Q: The target is a HIT family protein from Bacilli: MACIFCQPQPYVLENELAAAFYDLHPVSPGHLLIIPKAHYATYFDVPETTRTAMLTLLDQAKVMLDEARHPDGYNIGINVDAAAGQTVMHCHIHLIPRYHGDVPNPAGGIRKMLPHEAQ
The starting minibinder is: RGGYDPKVQERNGKYFIFIVKKEYVDKIGDRPSDYADNIAFVAMSSSEDKAYEMALNTFEFYYLQ

In silico complex, binder last:
Amino acid sequence: MACIFCQPQPYVLENELAAAFYDLHPVSPGHLLIIPKAHYATYFDVPETTRTAMLTLLDQAKVMLDEARHPDGYNIGINVDAAAGQTVMHCHIHLIPRYHGDVPNPAGGIRKMLPHEAQ
Amino acid sequence: RGGYDPKVQERNGKYFIFIVKKEYVDKIGDRPSDYADNIAFVAMSSSEDKAYEMALNTFEFYYLQ
């Protein structure tokens, strides 16, 4: 079973240890995934130097998306293991641009991933 | 091809390659509240050649399949 993120992807941003490409199933315009180039299953497996490269690239990705799409905000998140919804076992950071009005009530953000947000 | 052209911008040592609908090529540097549908995507690098390569490769992957 081959890791899909170890296969060539159409990177739009990269540095020595990390790369970014558009999510195939984007939840918003400009939804990017940021990955280590080497295979690490989860964020907690990623060495510190590679984590630093990924975060540097994340900052650059924000600059790129700000210029191209002028989003009003972002969600940044990592799913770790199946219980948190990770389906591709190659660490990836979601960078999700947000735009005013894209949902009726955005307050709470990431807290809404569990169905208790109304409480 | 497909009615899209690259637009190159340089800012602070970074080269942005926007792949855009041809009729909006000259509007990318403005305020594009309406431009999301007219910008297919962007790639960026400190190397202009690299940014262009990444943009063309991404275009082929998504638009010429």
């Amino acid at each position: 079973m081959a890791c899909i993120f170890c296969q060539p992807q159409p990177y739009v941003l990269e540095n020595e240890l990390a790369a970014a490409f558009y999510d195939l199933h984007p939840v918003s315009p400009g939804h990017l995934l940021i990955i280590p180039k080497a295979h690490y299953a989860t964020y907690f497996d990623v060495p510190e130097t590679t984590r630093t490269a990924m975060l540097t690239l994340l900052d650059q990705a924000k600059v790129m998306l700000d210029e191209a799409r002028h989003p009003d905000g972002y969600n940044i998140g990592i799913n770790v293991d199946a219980a948190a919804g990770q389906t591709v076992m190659h660490c990836h950071i979601h960078l999700i641009p947000r735009y005013h009005g894209d949902v009726p009530n955005p307050a709470g953000g990431i807290r809404k991933m569990l169905p208790h947000e109304a409480q | 091809r497909g009615g899209y052209d690259p637009k190159v911008q340089e800012r602070n040592g970074k080269y942005f390659i926007f792949i855009v609908k041809k009729e909006y090529v000259d509007k990318i540097g403005d305020r594009p509240s309406d431009y999301a549908d007219n910008i297919a995507f962007v790639a960026m690098s400190s190397s202009e050649d690299k940014a262009y390569e990444m943009a063309l490769n991404t275009f082929e992957f998504y638009y010429l399949q």

A: Every structure and binding effect discussed here is a computed prediction, not a measurement.

Q: The first trial makes the binder mutations F16I and P32Q. What happens?

A: F16, on strand 2, rests against the target's M64 and E67, while P32, in helix 2, grazes its A68 and H70. The pair is predicted to bind worse, so the starting design remains the current lead. The variant has no reliable placement. Isoleucine may cover less surface than the ring, but either mutation could be responsible.

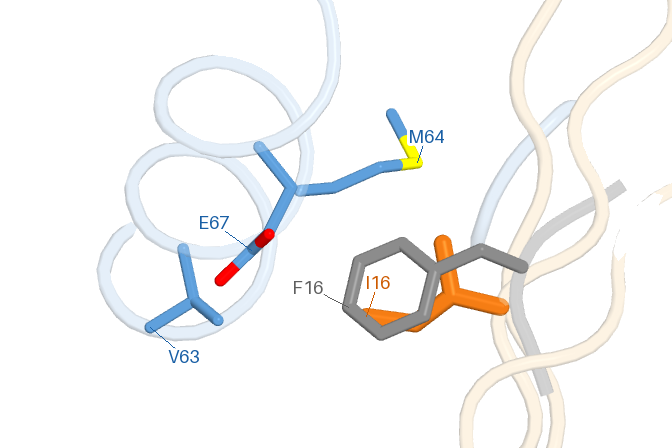
F16I beside target V63, M64 and E67, with the old side chain gray, the new one orange and target residues blue. Dashes in these pictures mark polar contacts in a single prediction; the text follows the consensus of the predictions, so the two can differ.

Q: What about R11P with F41L?

A: On strand 1, R11 forms a salt bridge with target E67; on strand 3, F41 lies against target Y22. This variant underperforms in silico, and its position is uncertain. Proline removes the charge and may distort the strand, while leucine gives up aromatic contact.

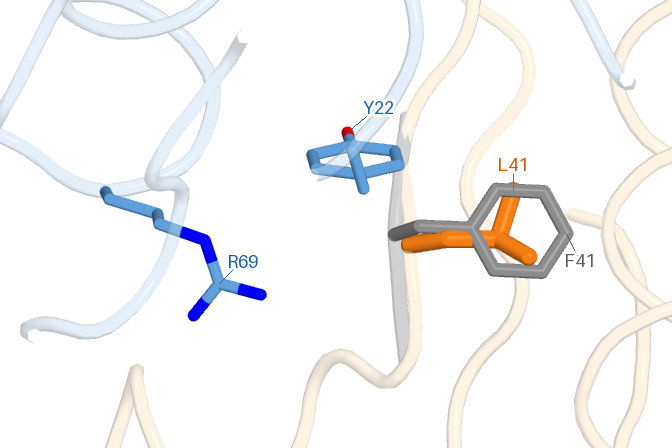
F41L with target Y22 and R69.

Q: How does Y62F fare?

A: Y62, in helix 3, touches target P10 and hydrogen-bonds to the backbone of target Y22. Predicted binding is about the same, and the mutation is not kept. Phenylalanine sits against target Y22 and L24 instead, so nonpolar contact may offset the missing hydrogen bond.

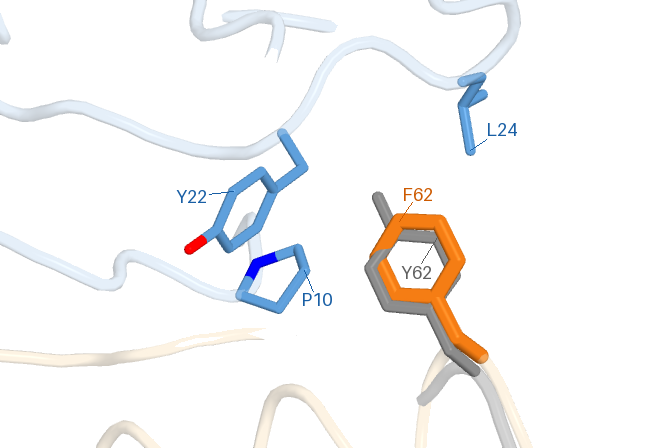
Y62F among target P10, Y22 and L24.

Q: And V42M together with K50E?

A: V42, on strand 3, makes a backbone hydrogen bond to target Y22 and nestles against target M64 and A68. K50, in helix 3, forms a salt bridge with target E14. The result is a predicted loss, without a dependable model of the complex. Methionine may crowd valine's space, and glutamate may repel that target acid.

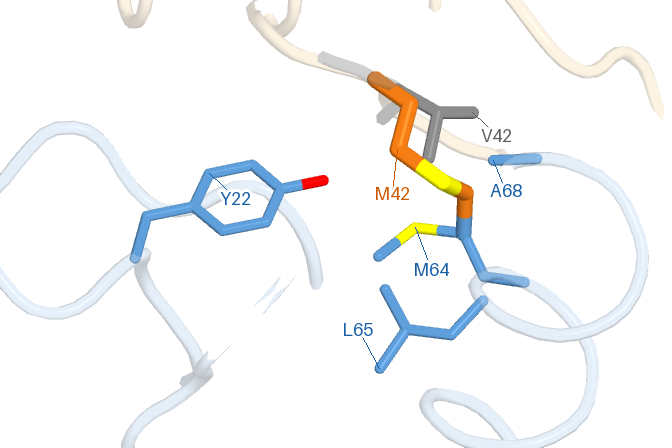
V42M near target Y22, M64, L65 and A68.

Q: What does M44Y do?

A: M44, on strand 3, pairs backbone to backbone with target V12, and also contacts target L13, Q60 and M64. Tyrosine is expected to hurt. Its contacts cannot be assigned, but a rigid, polar-tipped ring plausibly fits this largely nonpolar spot less well than flexible methionine.

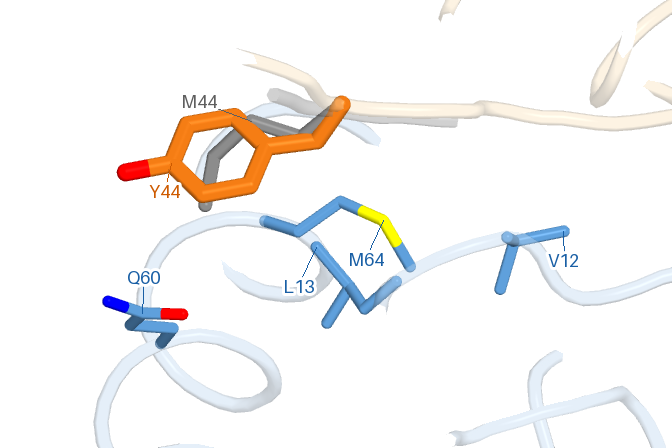
M44Y with target V12, L13, Q60 and M64.

Q: And next door, A43Y?

A: A43 sets its methyl group against target V12. The variant is predicted to bind worse and finds no convincing arrangement on the target. With strand 3 lying so close to the target, there is probably too little room for a ring.

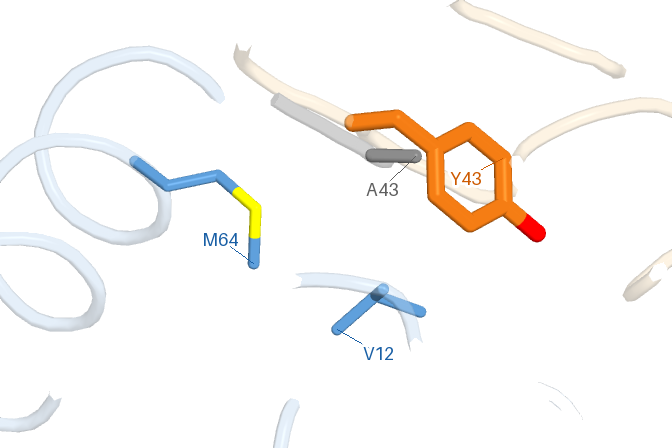
A43Y beside target V12 and M64.

Q: What comes of F18K plus T58M?

A: F18, on strand 2, covers target E67 and A68. T58, in helix 3, touches target P10 and V12 and hydrogen-bonds to that proline's backbone. Together the mutations underperform in silico, leaving the new contacts unclear. Losing either the ring's broad surface or threonine's hydroxyl could account for it.

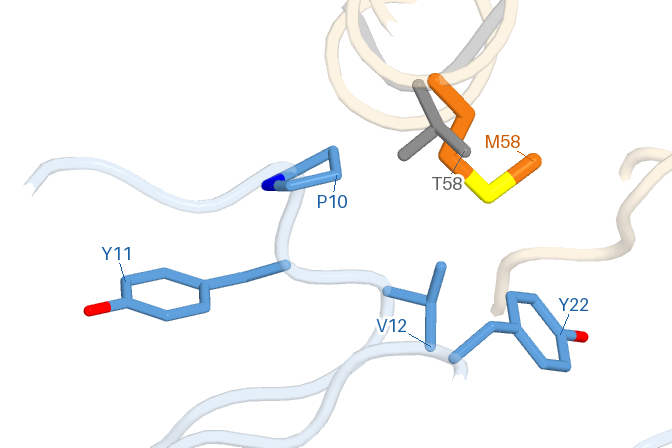
T58M near target P10, Y11, V12 and Y22.

Q: What about K50E alone?

A: This replaces only the lysine paired with target E14, and it brings a predicted loss. The complex is not modelled reliably, but putting two negative charges where a salt bridge was is the likely cause. It also means the earlier pair cannot show whether V42M is harmful.

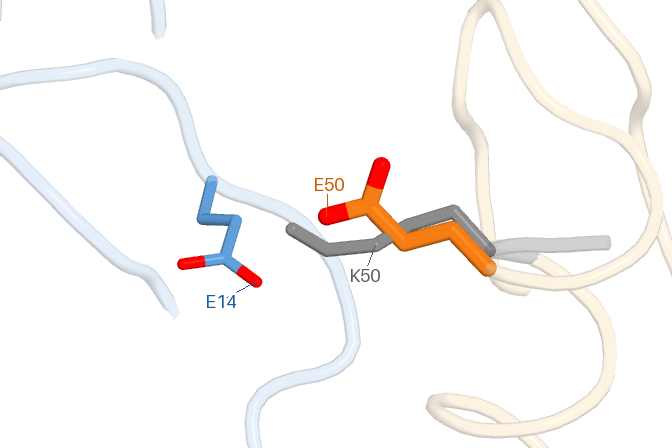
K50E, laid onto the earlier design's pose, with target E14.

Q: Suppose F41D is combined with K50L?

A: F41 leans on target Y22, and K50 again starts out paired with target E14. The combination is expected to hurt, and no trustworthy placement emerges. Leucine would not repel the acid, so simply losing the attraction may matter, though aspartate is also a poor substitute for an aromatic ring.

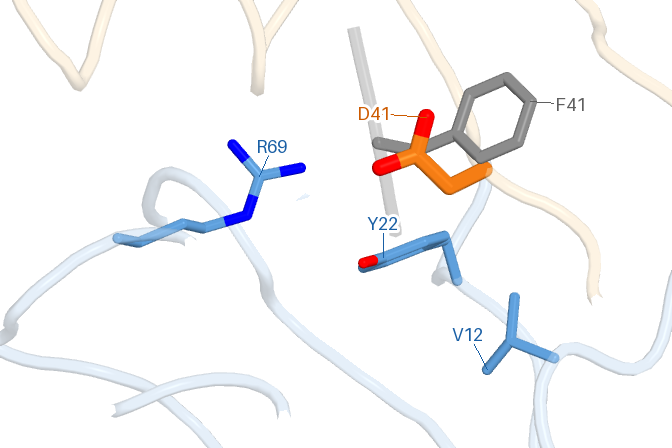
F41D with target V12, Y22 and R69.

Q: How do I39W and M54V turn out?

A: I39, in a loop, hydrogen-bonds through its backbone to target R69. M54, in helix 3, spans target Y11, V12 and L13. The design is predicted to bind worse, with its geometry unresolved. Valine may be too short for that stretch, or tryptophan too bulky for the loop.

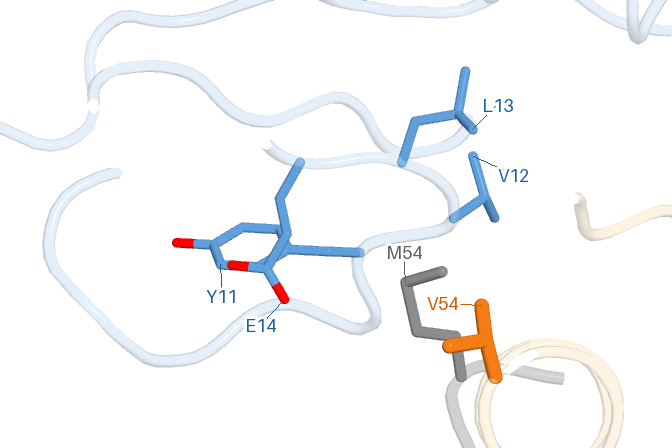
M54V alongside target Y11, V12, L13 and E14.

Q: What happens with Q9L and Y52E?

A: Q9, on strand 1, only brushes target E67, and Y52, in helix 3, has no lasting target contact. The pair gives a large predicted gain and replaces the starting design as the current lead. Neither new residue steadily touches the target. However, in the binder's helix 2, S33 gains a backbone-to-backbone hydrogen bond with target E67, and A36 meets target R69. The mutations may act indirectly, through how the binder folds or settles, but the contacts do not reveal how, or which one matters.

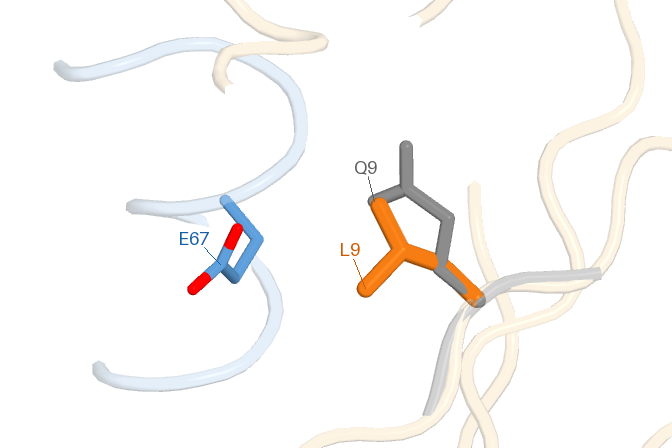
Q9L with target E67.

Q: What does Y62F do in this design?

A: Here Y62 touches target P10 and L24 and still bonds to the backbone of target Y22. The variant outperforms the current lead in silico, so Y62F is carried forward with Q9L and Y52E. Phenylalanine lies against target Y22 and L24, a patch that may suit a fully nonpolar ring. Those are the same contacts as in its earlier, neutral trial, so they do not explain the difference; the effect seems to depend on the rest of the binder.

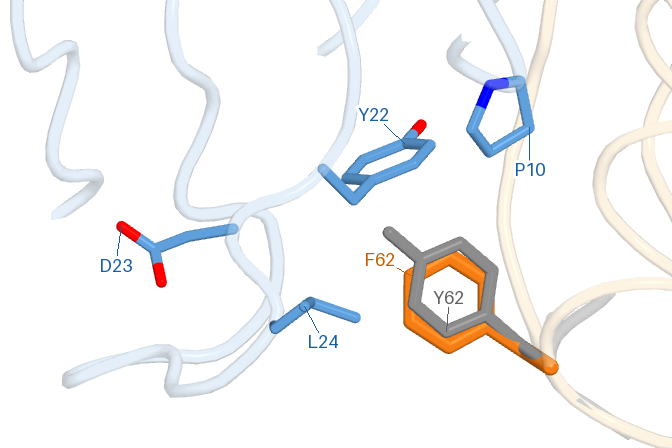
Y62F beside target P10, Y22, D23 and L24.

Q: And A36L?

A: A36, in helix 2, sits against target R69. Leucine brings a large predicted loss and is dropped. It reaches target P29 as well as R69, but binder S33 loses its bond to target E67 and its contact with R69, and binder I39 parts from target A68. The larger side chain probably wedges helix 2 away.

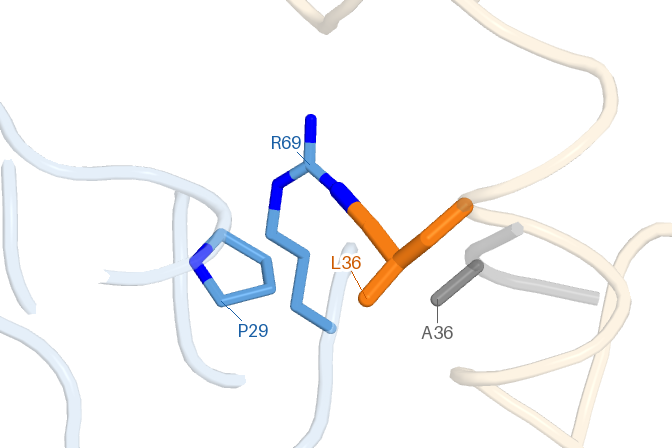
A36L with target P29 and R69, the old binder laid onto the new pose.

Q: How about E10Y?

A: E10, on strand 1, makes no persistent contact with the target. Predicted binding is essentially unchanged, and the current lead stands. Tyrosine does not engage the target either, which probably explains the indifference, although binder I39 loses its backbone bond to target R69.

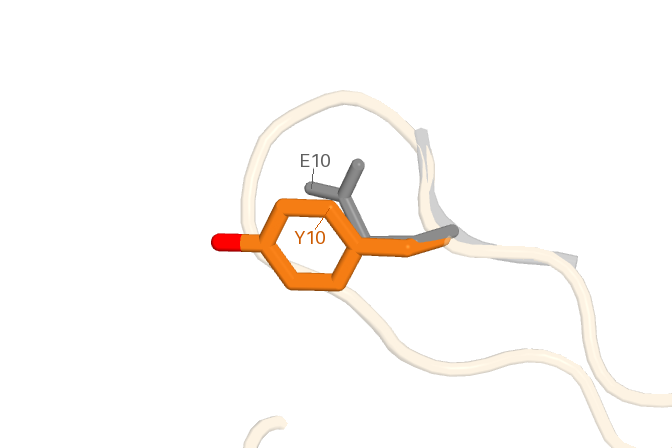
E10Y, with no target residue near enough to be drawn.

Q: What follows from A43P with T58I?

A: Both A43 and T58 touch target V12, and T58 also bonds to the backbone of target P10. The variant is predicted to bind far worse and cannot be placed with confidence. Proline may disrupt strand 3, while isoleucine, like methionine earlier, lacks threonine's hydroxyl. Their effects cannot be separated.

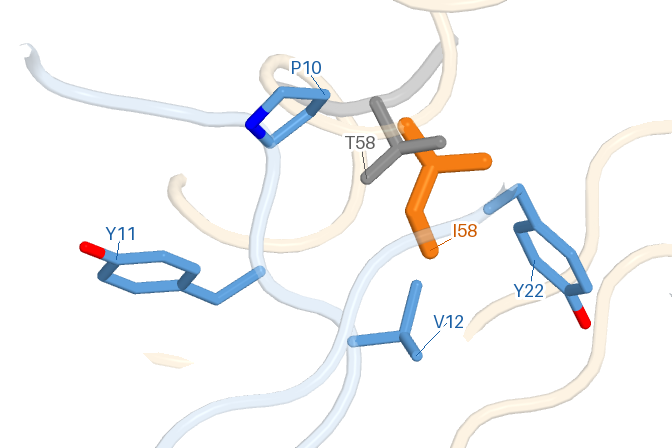
T58I near target P10, Y11, V12 and Y22.

Q: And S33L with A36I?

A: S33 shares a backbone hydrogen bond with target E67 and contacts target R69 and H70; A36 also meets that arginine. The pair underperforms by a wide margin in silico. Leucine merely skims the target from E67 to H70, without the bond, and isoleucine hardly meets target R69. As with A36L, added bulk seems to keep helix 2 from approaching closely.

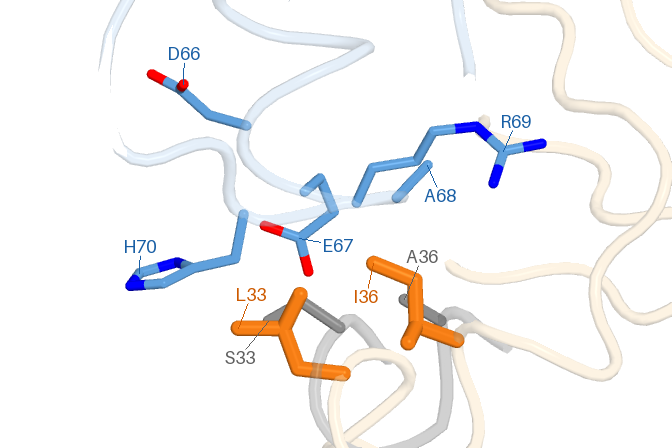
S33L and A36I facing target D66, E67, A68, R69 and H70.

Q: Which design comes out best overall?

A: The one carrying Q9L, Y52E and Y62F, which is predicted to bind far better than the start and has a confidently modelled interface: RGGYDPKVLERNGKYFIFIVKKEYVDKIGDRPSDYADNIAFVAMSSSEDKAEEMALNTFEFFYLQ

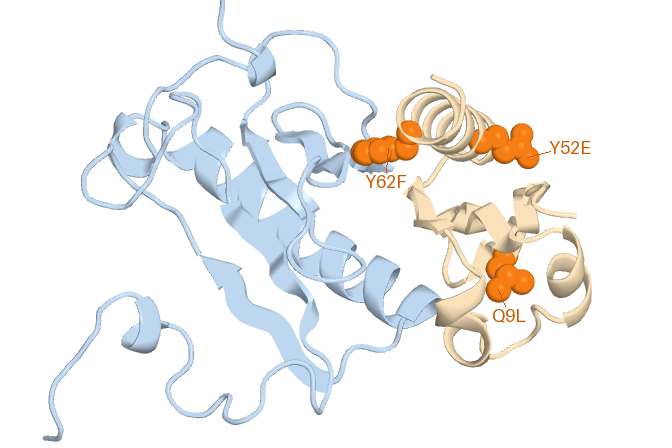
The whole final complex, with the target pale blue, the binder pale orange and side chains that differ from the start as orange spheres.

Q: So what does this target want from a binder?

A: The predictions favor a closely fitting loop and strand, binder positions 39 to 44, whose backbone bonds to target R69, Y22 and V12. Along it, they prefer small alanine at 43 and flexible methionine at 44 over tyrosine. In helix 3, they favor a positive charge at 50, facing target E14, and, with Q9L and Y52E present, phenylalanine at 62 against target Y22 and L24. Small residues at 33 and 36 appear to let helix 2 reach target E67 and R69.

Paired mutations give more tentative support for keeping the binder's aromatic rings at 16, 18 and 41, arginine at 11, a long nonpolar side chain at 54 and a hydroxyl at 58. Positions without steady target contact also deserve attention, since the large predicted gain comes from 9 and 52 changing together. The predictions argue against an acid opposite target E14, extra bulk where the two chains lie close and, less certainly, proline in the binder's strands.